# Variants of a minibinder against ribosomal protein uL24

The target was bacterial uL24, a protein of the large ribosomal subunit.

Target sequence: MAQRKLHVKIGDHVLVLSGKDKGKKGEILQVFVGKERAIVEGVNFITKHTRPDPQTQQGGVVEIEGTVHVSNLKVVCPRTDKPVRTKQRVVEKEVGGRKRIFRERISVVDNESVERTS

Starting 90-residue minibinder: GLYKGYMRIRRYKNYIKYFFRYKDKAVFLRVEKNGLIVLYVADPEEIFIFAAFGKKNLETALRLIEKVFEKYKDPEFKKFLKERAKEIFQ

Predicted structure:
Amino acid sequence: MAQRKLHVKIGDHVLVLSGKDKGKKGEILQVFVGKERAIVEGVNFITKHTRPDPQTQQGGVVEIEGTVHVSNLKVVCPRTDKPVRTKQRVVEKEVGGRKRIFRERISVVDNESVERTS
Amino acid sequence: GLYKGYMRIRRYKNYIKYFFRYKDKAVFLRVEKNGLIVLYVADPEEIFIFAAFGKKNLETALRLIEKVFEKYKDPEFKKFLKERAKEIFQ
């Protein structure tokens, strides 16, 4: 069965809408579709204590990005750097000499793509 | 931010953070100037974090990759991680 598509994708810049990181922006590095969670660069740092290396007796405390539920994320427009609602548009492109149909997300404000190529 | 194809690189004052994906896993490799290396693996169910200090970054990273292999028992993932570490440290 086809899995429900999420409004966010890897590579999106997003605004955090709630919680301790409300108002932060970051790039989505990974999406866990089944859990509806994402890893966003710079968002939801969790602290982990590393085990000391037996040889050097050195350990440390590191901060790493945890996951954020996608319902707390809103896509940021690449042109305005503001959060926007999106809708899908069907686009025909030539790939390998053949026409292919894809769906791209566009801003409801200006009807231009919010997809990021990098 | 700099990319090297499949690898995102972020440089901070005291460390470099490398990010890459393997199937359903997100992998961070953090390399600190003081010799600390952190290998973070996140899959849909859990997050594993391994860290070690060492004088030679590649050797240290390979030790951490062995611990990831002990956890996942996935030779292809181990090979993938080794190739990334060699690209970073060689």
């Amino acid at each position: 069965m086809a899995q429900r598509k999420l409004h966010v994708k890897i590579g999106d810049h997003v605004l955090v809408l709630s919680g301790k990181d409300k108002g932060k922006k970051g790039e989505i590095l990974q999406v866990f579709v089944g859990k509806e969670r994402a890893i966003v660069e710079g968002v939801n740092f969790i602290t982990k204590h590393t085990r000391p290396d037996p040889q050097t007796q050195q350990g440390g405390v590191v901060e790493i990005e945890g996951t954020v539920h996608v319902s707390n994320l809103k896509v940021v427009c690449p042109r305005t750097d503001k959060p926007v609602r999106t809708k899908q548009r069907v686009v025909e492109k030539e790939v390998g000499g053949r026409k292919r149909i894809f769906r791209e997300r566009i801003s409801v404000v200006d009807n231009e793509s919010v997809e990021r190529t990098s | 931010g700099l990319y090297k194809g499949y690898m995102r690189i972020r440089r901070y004052k005291n460390y470099i953070k490398y990010f890459f994906r393997y199937k359903d896993k997100a992998v961070f490799l953090r390399v600190e100037k003081n010799g600390l290396i952190v290998l973070y693996v996140a899959d849909p169910e859990e997050i594993f974090i391994f860290a070690a200090f060492g004088k030679k970054n590649l050797e240290t990273a390979l030790r951490l990759i062995e611990k990831v292999f002990e956890k996942y028992k996935d030779p292809e993932f181990k090979k993938f991680l080794k190739e990334r570490a060699k690209e970073i440290f060689q």

The site lay along the target's strands and neighbouring loops, mixing hydrophobic residues (Leu29, Phe32, Ile39, Val62, Ile64) with acidic ones (Glu27, Glu41, Asp53, Glu65). The binder met it mainly with five strands. All structures and binding outcomes here were predicted in silico by a model, and none was measured. Each mutant was built on, and compared with, the best design so far, called the incumbent.

## 1. R21L and F28R

Binder Arg21 rested against target Ile10 and hydrogen-bonded to the target backbone at Leu29, while binder Phe28 covered target Leu29 and Ile39. The double mutant underperformed badly in silico and could not be placed reliably on the target. Losing the hydrogen bond or putting charge on a hydrophobic patch could have been responsible.

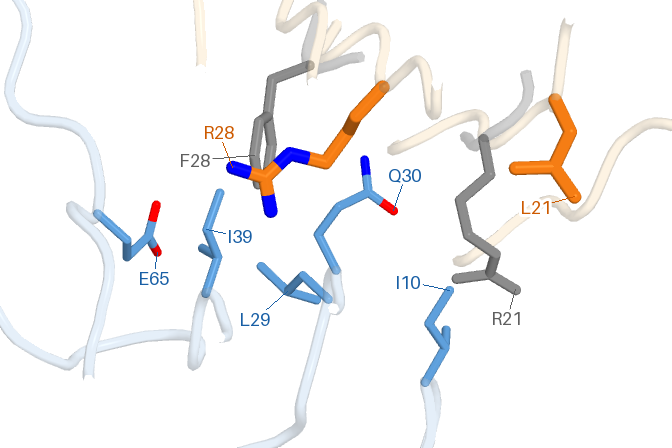
R21L and F28R near target Ile10, Leu29 and Ile39, with old side chains gray, new ones orange and target residues blue. Each close-up shows one of several predicted models, with close polar atoms joined by dashes; the text follows the consensus of the predictions, so the two can differ.

## 2. D43F

Asp43, on binder strand 4, only grazed target Phe32. The predicted effect of phenylalanine was negative. The new ring also merely brushed that residue, so the contacts did not explain the loss.

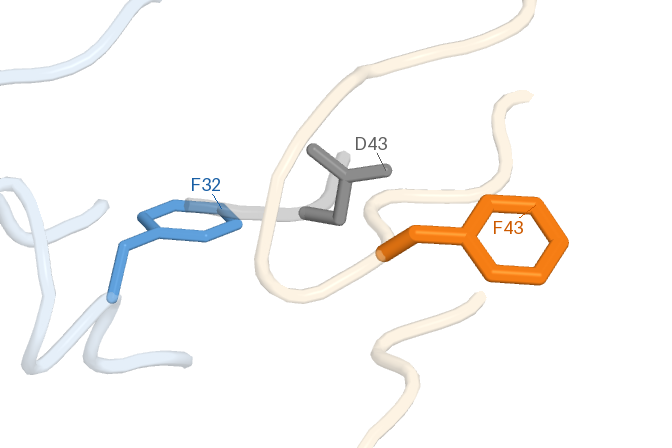
D43F beside target Phe32.

## 3. R30F

On binder strand 3, Arg30 had only marginal contact with target Glu63. The mutant outperformed the start in silico and became the incumbent. Phe30 lay against target Val62 and Ile64, probably suiting these nonpolar side chains better than a charge had. Binder Tyr40 also gained contact with target Ile39, and binder Ile47 with target Phe32, while binder Ile49 left target Ile64.

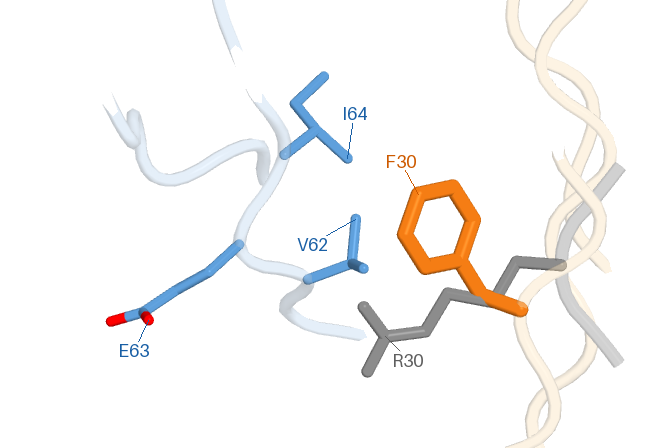
R30F with target Val62, Glu63 and Ile64.

## 4. E45Y and F53S

Binder loop residue Glu45 made a backbone hydrogen bond with target Lys35. Phe53, on binder strand 5, made one with target Asp53 and lay along target Thr56, Gln58 and Gly59. The predicted effect was neutral, and the incumbent stayed. Tyr45 skimmed target Phe32 and Lys35, while Ser53 hydrogen-bonded to target Gln58, perhaps offsetting the lost contacts.

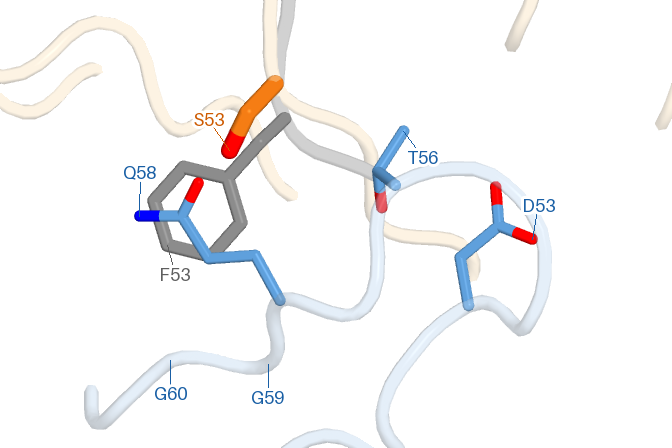
F53S at the target loop containing Asp53, Thr56, Gln58 and Gly59.

## 5. R8Y and R63T

Arg8, on binder strand 1, formed salt bridges with target Glu27 and Glu41, and Arg63, on binder helix 1, paired with target Asp53. Replacing both had a strongly negative predicted effect. Tyr8 leaned on target Glu41, and Thr63 had no lasting partner. The missing charge pairs probably outweighed gains elsewhere, including a hydrogen bond from binder Tyr3 to target Glu27.

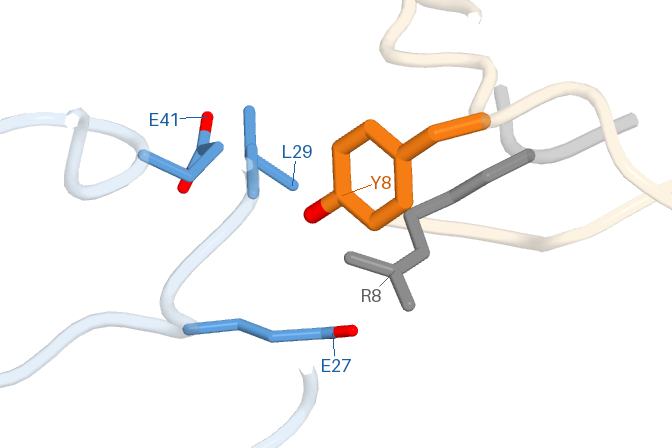
R8Y with target Glu27, Leu29 and Glu41.

## 6. Y15M

Tyr15, on binder strand 2, just reached target Glu63. In silico, methionine underperformed it. Met15 held no stable target contact, and binder Asp24 and Ala42 lost their backbone hydrogen bonds to target Gln30. Other contacts formed, so the cost may have come from a shift across the interface.

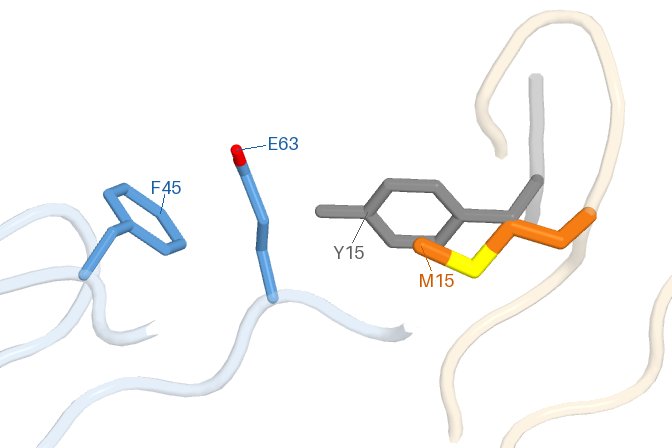
Y15M near target Phe45 and Glu63.

## 7. E46I and I49F

On binder strand 5, Glu46 brushed target Phe32 and Ile49 sat against target Lys48. The mutant roughly matched the incumbent in silico and was not kept. Ile46 stayed peripheral, while Phe49 reached target Ile64 as well as Lys48. Binder Phe53 lost touch with target Gly59, possibly cancelling any benefit.

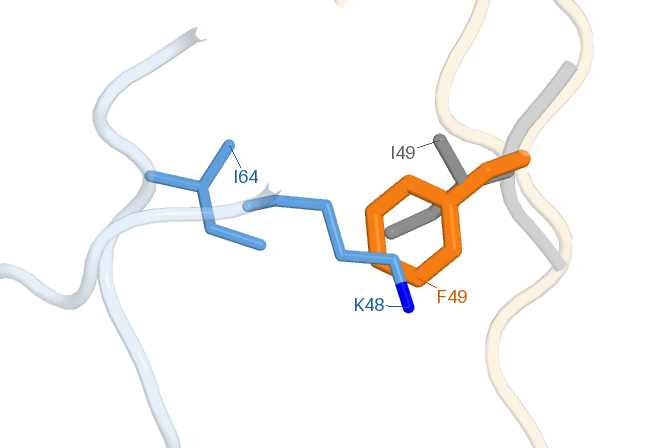
I49F with target Lys48 and Ile64.

## 8. R21K and F53V

Binder Arg21 engaged target Ile10 and the Leu29 backbone, and binder Phe53 lined the target loop from Asp53 to Gly59. Together the mutations had a negative predicted effect. Lys21 kept the charge but lost the hydrogen bond, suggesting that arginine's reach and shape mattered. Val53 retained target Gln58 and Gly59 but lost Asp53 and Thr56, so either change could have contributed.

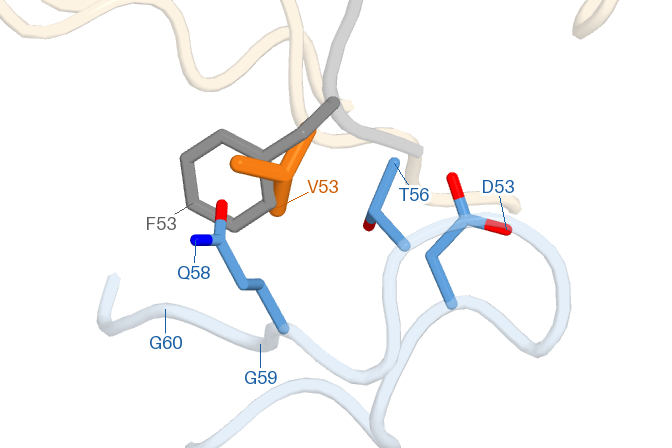
F53V beside target Asp53, Thr56, Gln58 and Gly59.

## 9. R21M and A26T

Binder Arg21, the partner of target Ile10 and Leu29, was changed along with Ala26, which touched target Gln30 from strand 3. This mutant underperformed in silico. Met21 scarcely reached either partner. Thr26 hydrogen-bonded to target Gln30 and the Leu29 backbone, but apparently could not make up for the arginine.

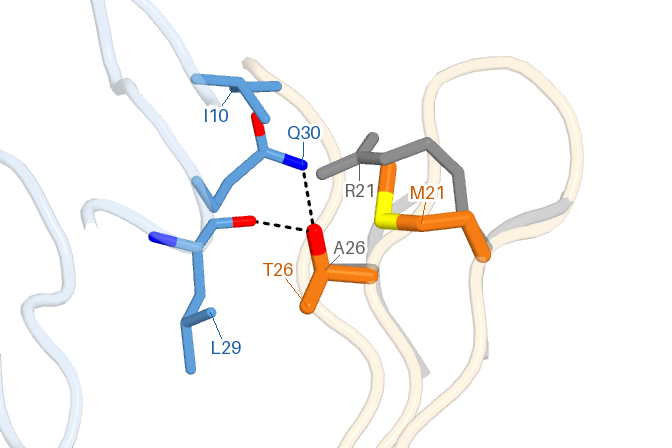
A26T and R21M with target Ile10, Leu29 and Gln30.

## 10. D43V and E46M

Binder Asp43 lightly touched target Gln30 and Phe32, and binder Glu46 also grazed Phe32. The predicted effect was large and negative. Both replacements remained marginal, and binder Glu45 lost its backbone hydrogen bond to target Lys35. The contacts hardly explained so large a drop, although Asp43 may have helped shape the adjoining binder loop.

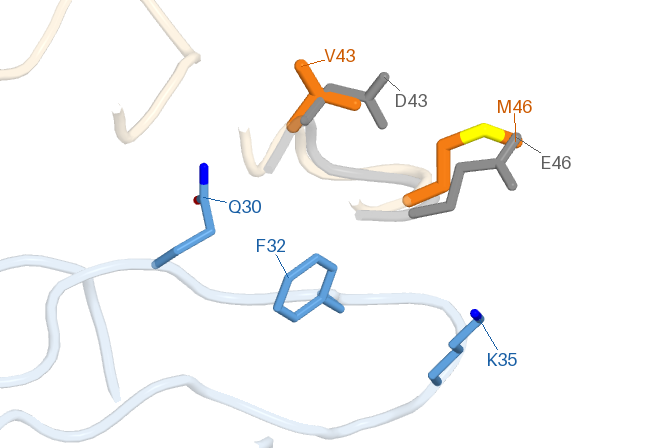
D43V and E46M near target Gln30, Phe32 and Lys35.

## 11. F19R and V38L

Phe19, on binder strand 2, covered target Leu29, and Val38, on binder strand 4, met target Val62. The pair underperformed by a wide margin in silico. Arg19 still contacted target Leu29 and added salt bridges to target Glu27 and Glu41, but Leu38 only skimmed target Thr50 and Val62. Binder Ala42, Glu45 and Ala51 lost contacts, suggesting a disturbed fit that the new bridges could not rescue.

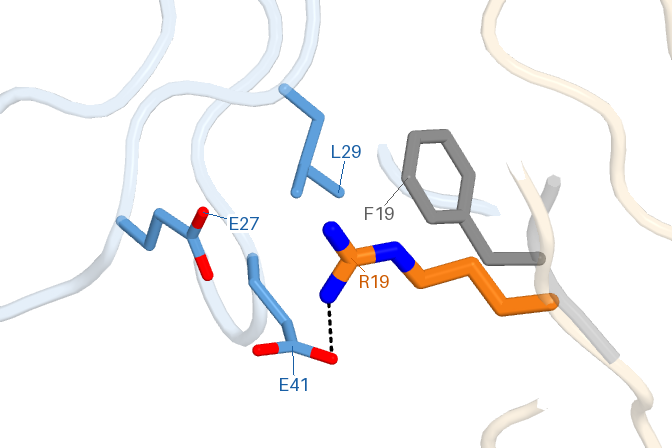
F19R with target Glu27, Leu29 and Glu41.

## 12. F19E

Binder Phe19, resting on target Leu29, was now changed alone. Glutamate had a strongly negative predicted effect. The hydrophobic contact vanished, and Glu19 sat close to target Glu41 and Glu65, where like charges probably repelled.

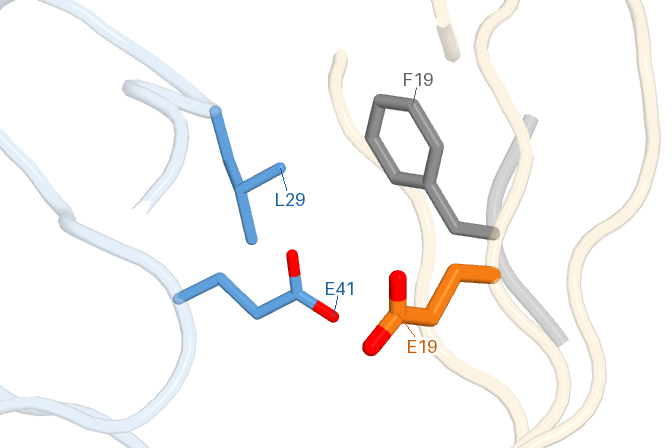
F19E near target Leu29 and Glu41.

## 13. Y15M and E32L

Binder Tyr15 grazed target Glu63, and Glu32, on binder strand 3, grazed target Val61 and Val62. The mutant outperformed the incumbent in silico, and both mutations were carried forward. Leu32 settled against target Val62, Met15 stayed peripheral, and binder Arg63 gained contact with target Gln55. Since Y15M alone had been unfavorable, the gain likely came from giving the target valine a nonpolar partner in Leu32.

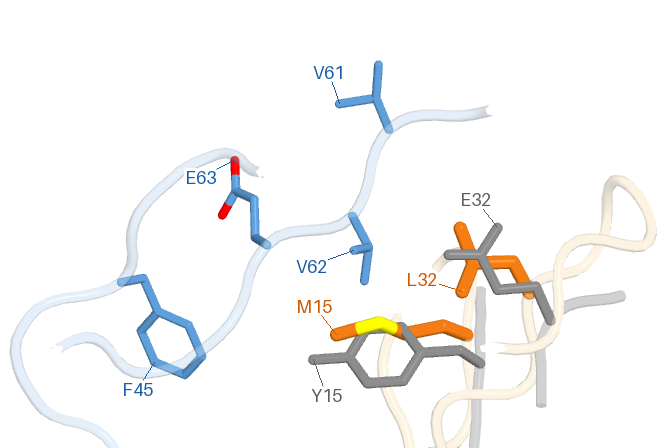
E32L and Y15M with target Phe45, Val61, Val62 and Glu63.

## 14. R21Q and D24L

Binder Arg21 held target Ile10 and the Leu29 backbone, and binder loop residue Asp24 made a backbone hydrogen bond with target Gln30. The predicted effect was severely negative. No reliable bound arrangement emerged, so new contacts could not be read. The result fitted a need for Arg21, although D24L could have contributed.

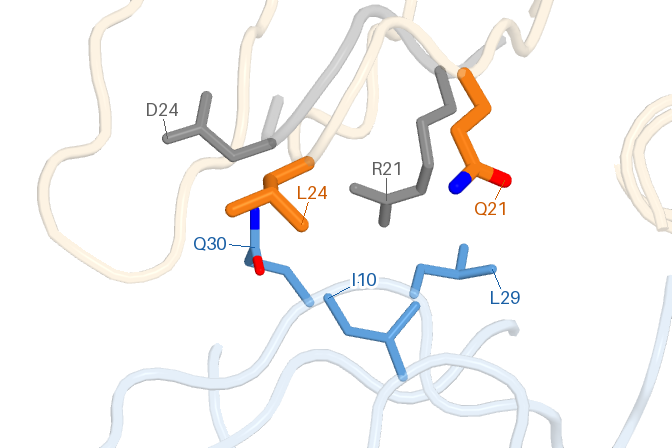
R21Q and D24L laid onto the earlier design's pose, with target Ile10, Leu29 and Gln30.

## 15. Y40R and E46T

Tyr40, on binder strand 4, contacted target Ile39 and Ile64 and hydrogen-bonded to the backbone of target Glu65. Binder Glu46 brushed target Phe32. The predicted effect was positive, making this mutant the incumbent. Arg40 gave up Ile39 but kept the other contacts and added a salt bridge to Glu65, while binder Tyr12 gained contact with target Phe45. Thr46 stayed marginal, so the bridge was a plausible cause, though neither mutation was tested alone.

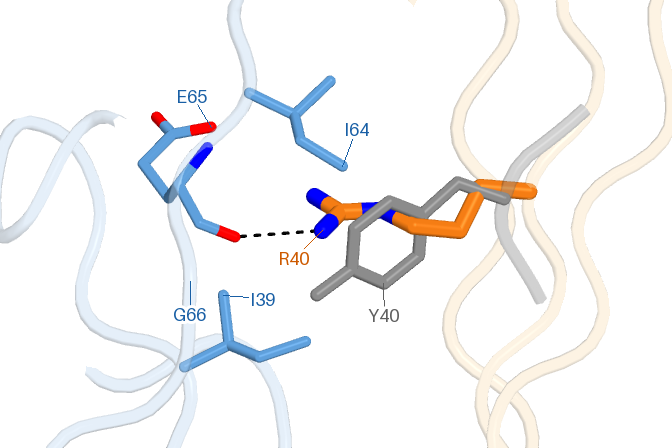
Y40R with target Ile39, Ile64 and Glu65.

## 16. R8Y and R40N

Binder Arg8 bridged target Glu27 and Glu41, and binder Arg40 engaged target Ile64 and Glu65. In silico, the mutant underperformed heavily. Tyr8 found no steady partner, and Asn40 hardly reached target Ile64. Leaving the target's glutamates without these arginines was the likely cost.

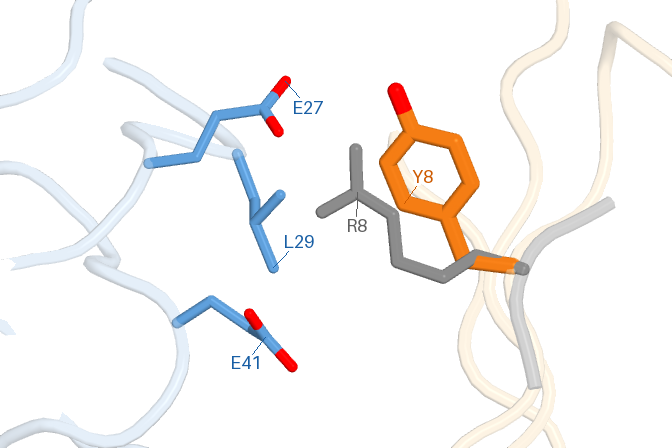
R8Y near target Glu27, Leu29 and Glu41.

## 17. T46I and A51L

On binder strand 5, Thr46 skimmed target Phe32 and Ala51 sat against target Thr50. These substitutions had a negative predicted effect. Both new residues kept the same partners, while binder Arg63 no longer leaned on target Gln55. Leucine may have been too bulky, but the contacts gave no clear explanation.

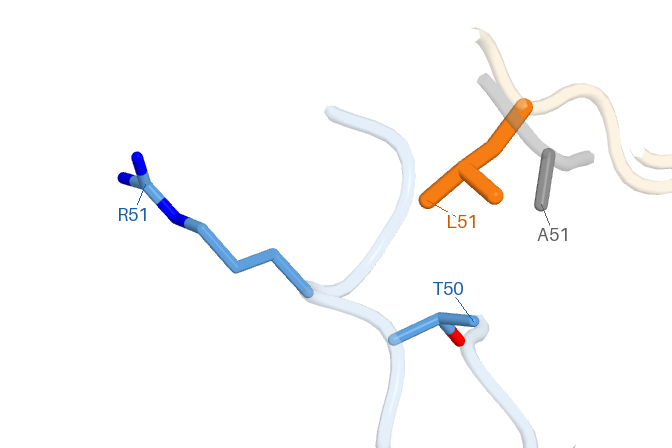
A51L beside target Thr50 and Arg51.

## 18. D24N and F53H

Binder Asp24 made its backbone hydrogen bond with target Gln30, and binder Phe53 now lay against target Gln58 and Gly60. Predicted binding was essentially unchanged, and the incumbent stayed. Asn24 preserved the bond, while His53 touched target Gln58 and hydrogen-bonded to the Gly59 backbone. This target loop seemed to accept polar partners too.

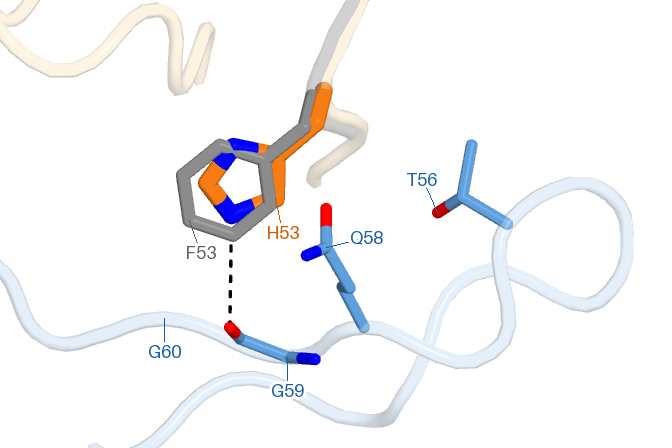
F53H with target Thr56, Gln58, Gly59 and Gly60.

## The best design and what the predictions favored

Mutant 15 was the best overall. It carried Y15M, R30F, E32L, Y40R and E46T, far outperformed the start in silico, and had a confidently predicted interface.

Final sequence: GLYKGYMRIRRYKNMIKYFFRYKDKAVFLFVLKNGLIVLRVADPETIFIFAAFGKKNLETALRLIEKVFEKYKDPEFKKFLKERAKEIFQ

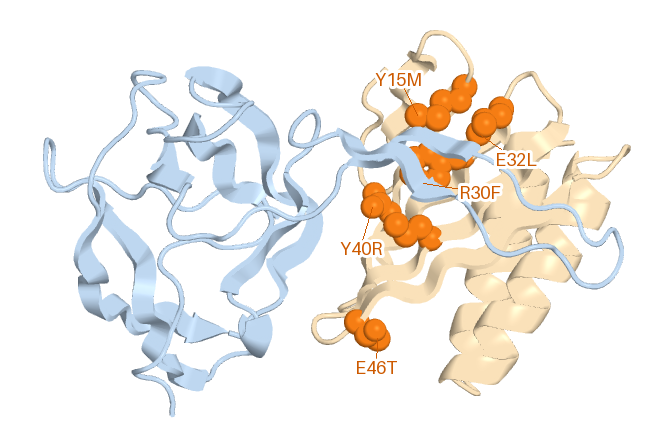
The whole final complex, with the target pale blue, the binder pale orange and side chains that differ from the start as orange spheres.

The predictions favored positive charge opposite the target's acids. Binder Arg8, Arg10, Lys17 and Arg40 faced target Glu27, Glu41 and Glu65, and binder Arg63 and Lys67 faced target Asp53. They also favored nonpolar cover for the target's hydrophobic strand residues: binder Phe19 and Phe28 around target Leu29, and binder Phe30, Leu32 and Val38 around target Val62. Arginine appeared preferred at binder position 21, where it reached the target backbone, although it was never mutated alone.

Binder position 53 tolerated serine or histidine in paired mutations, each with a hydrogen bond to the target loop. The modelled results argued against charge at binder position 19, hydrophobic replacements for binder Asp43, and removal of the salt-bridging arginines.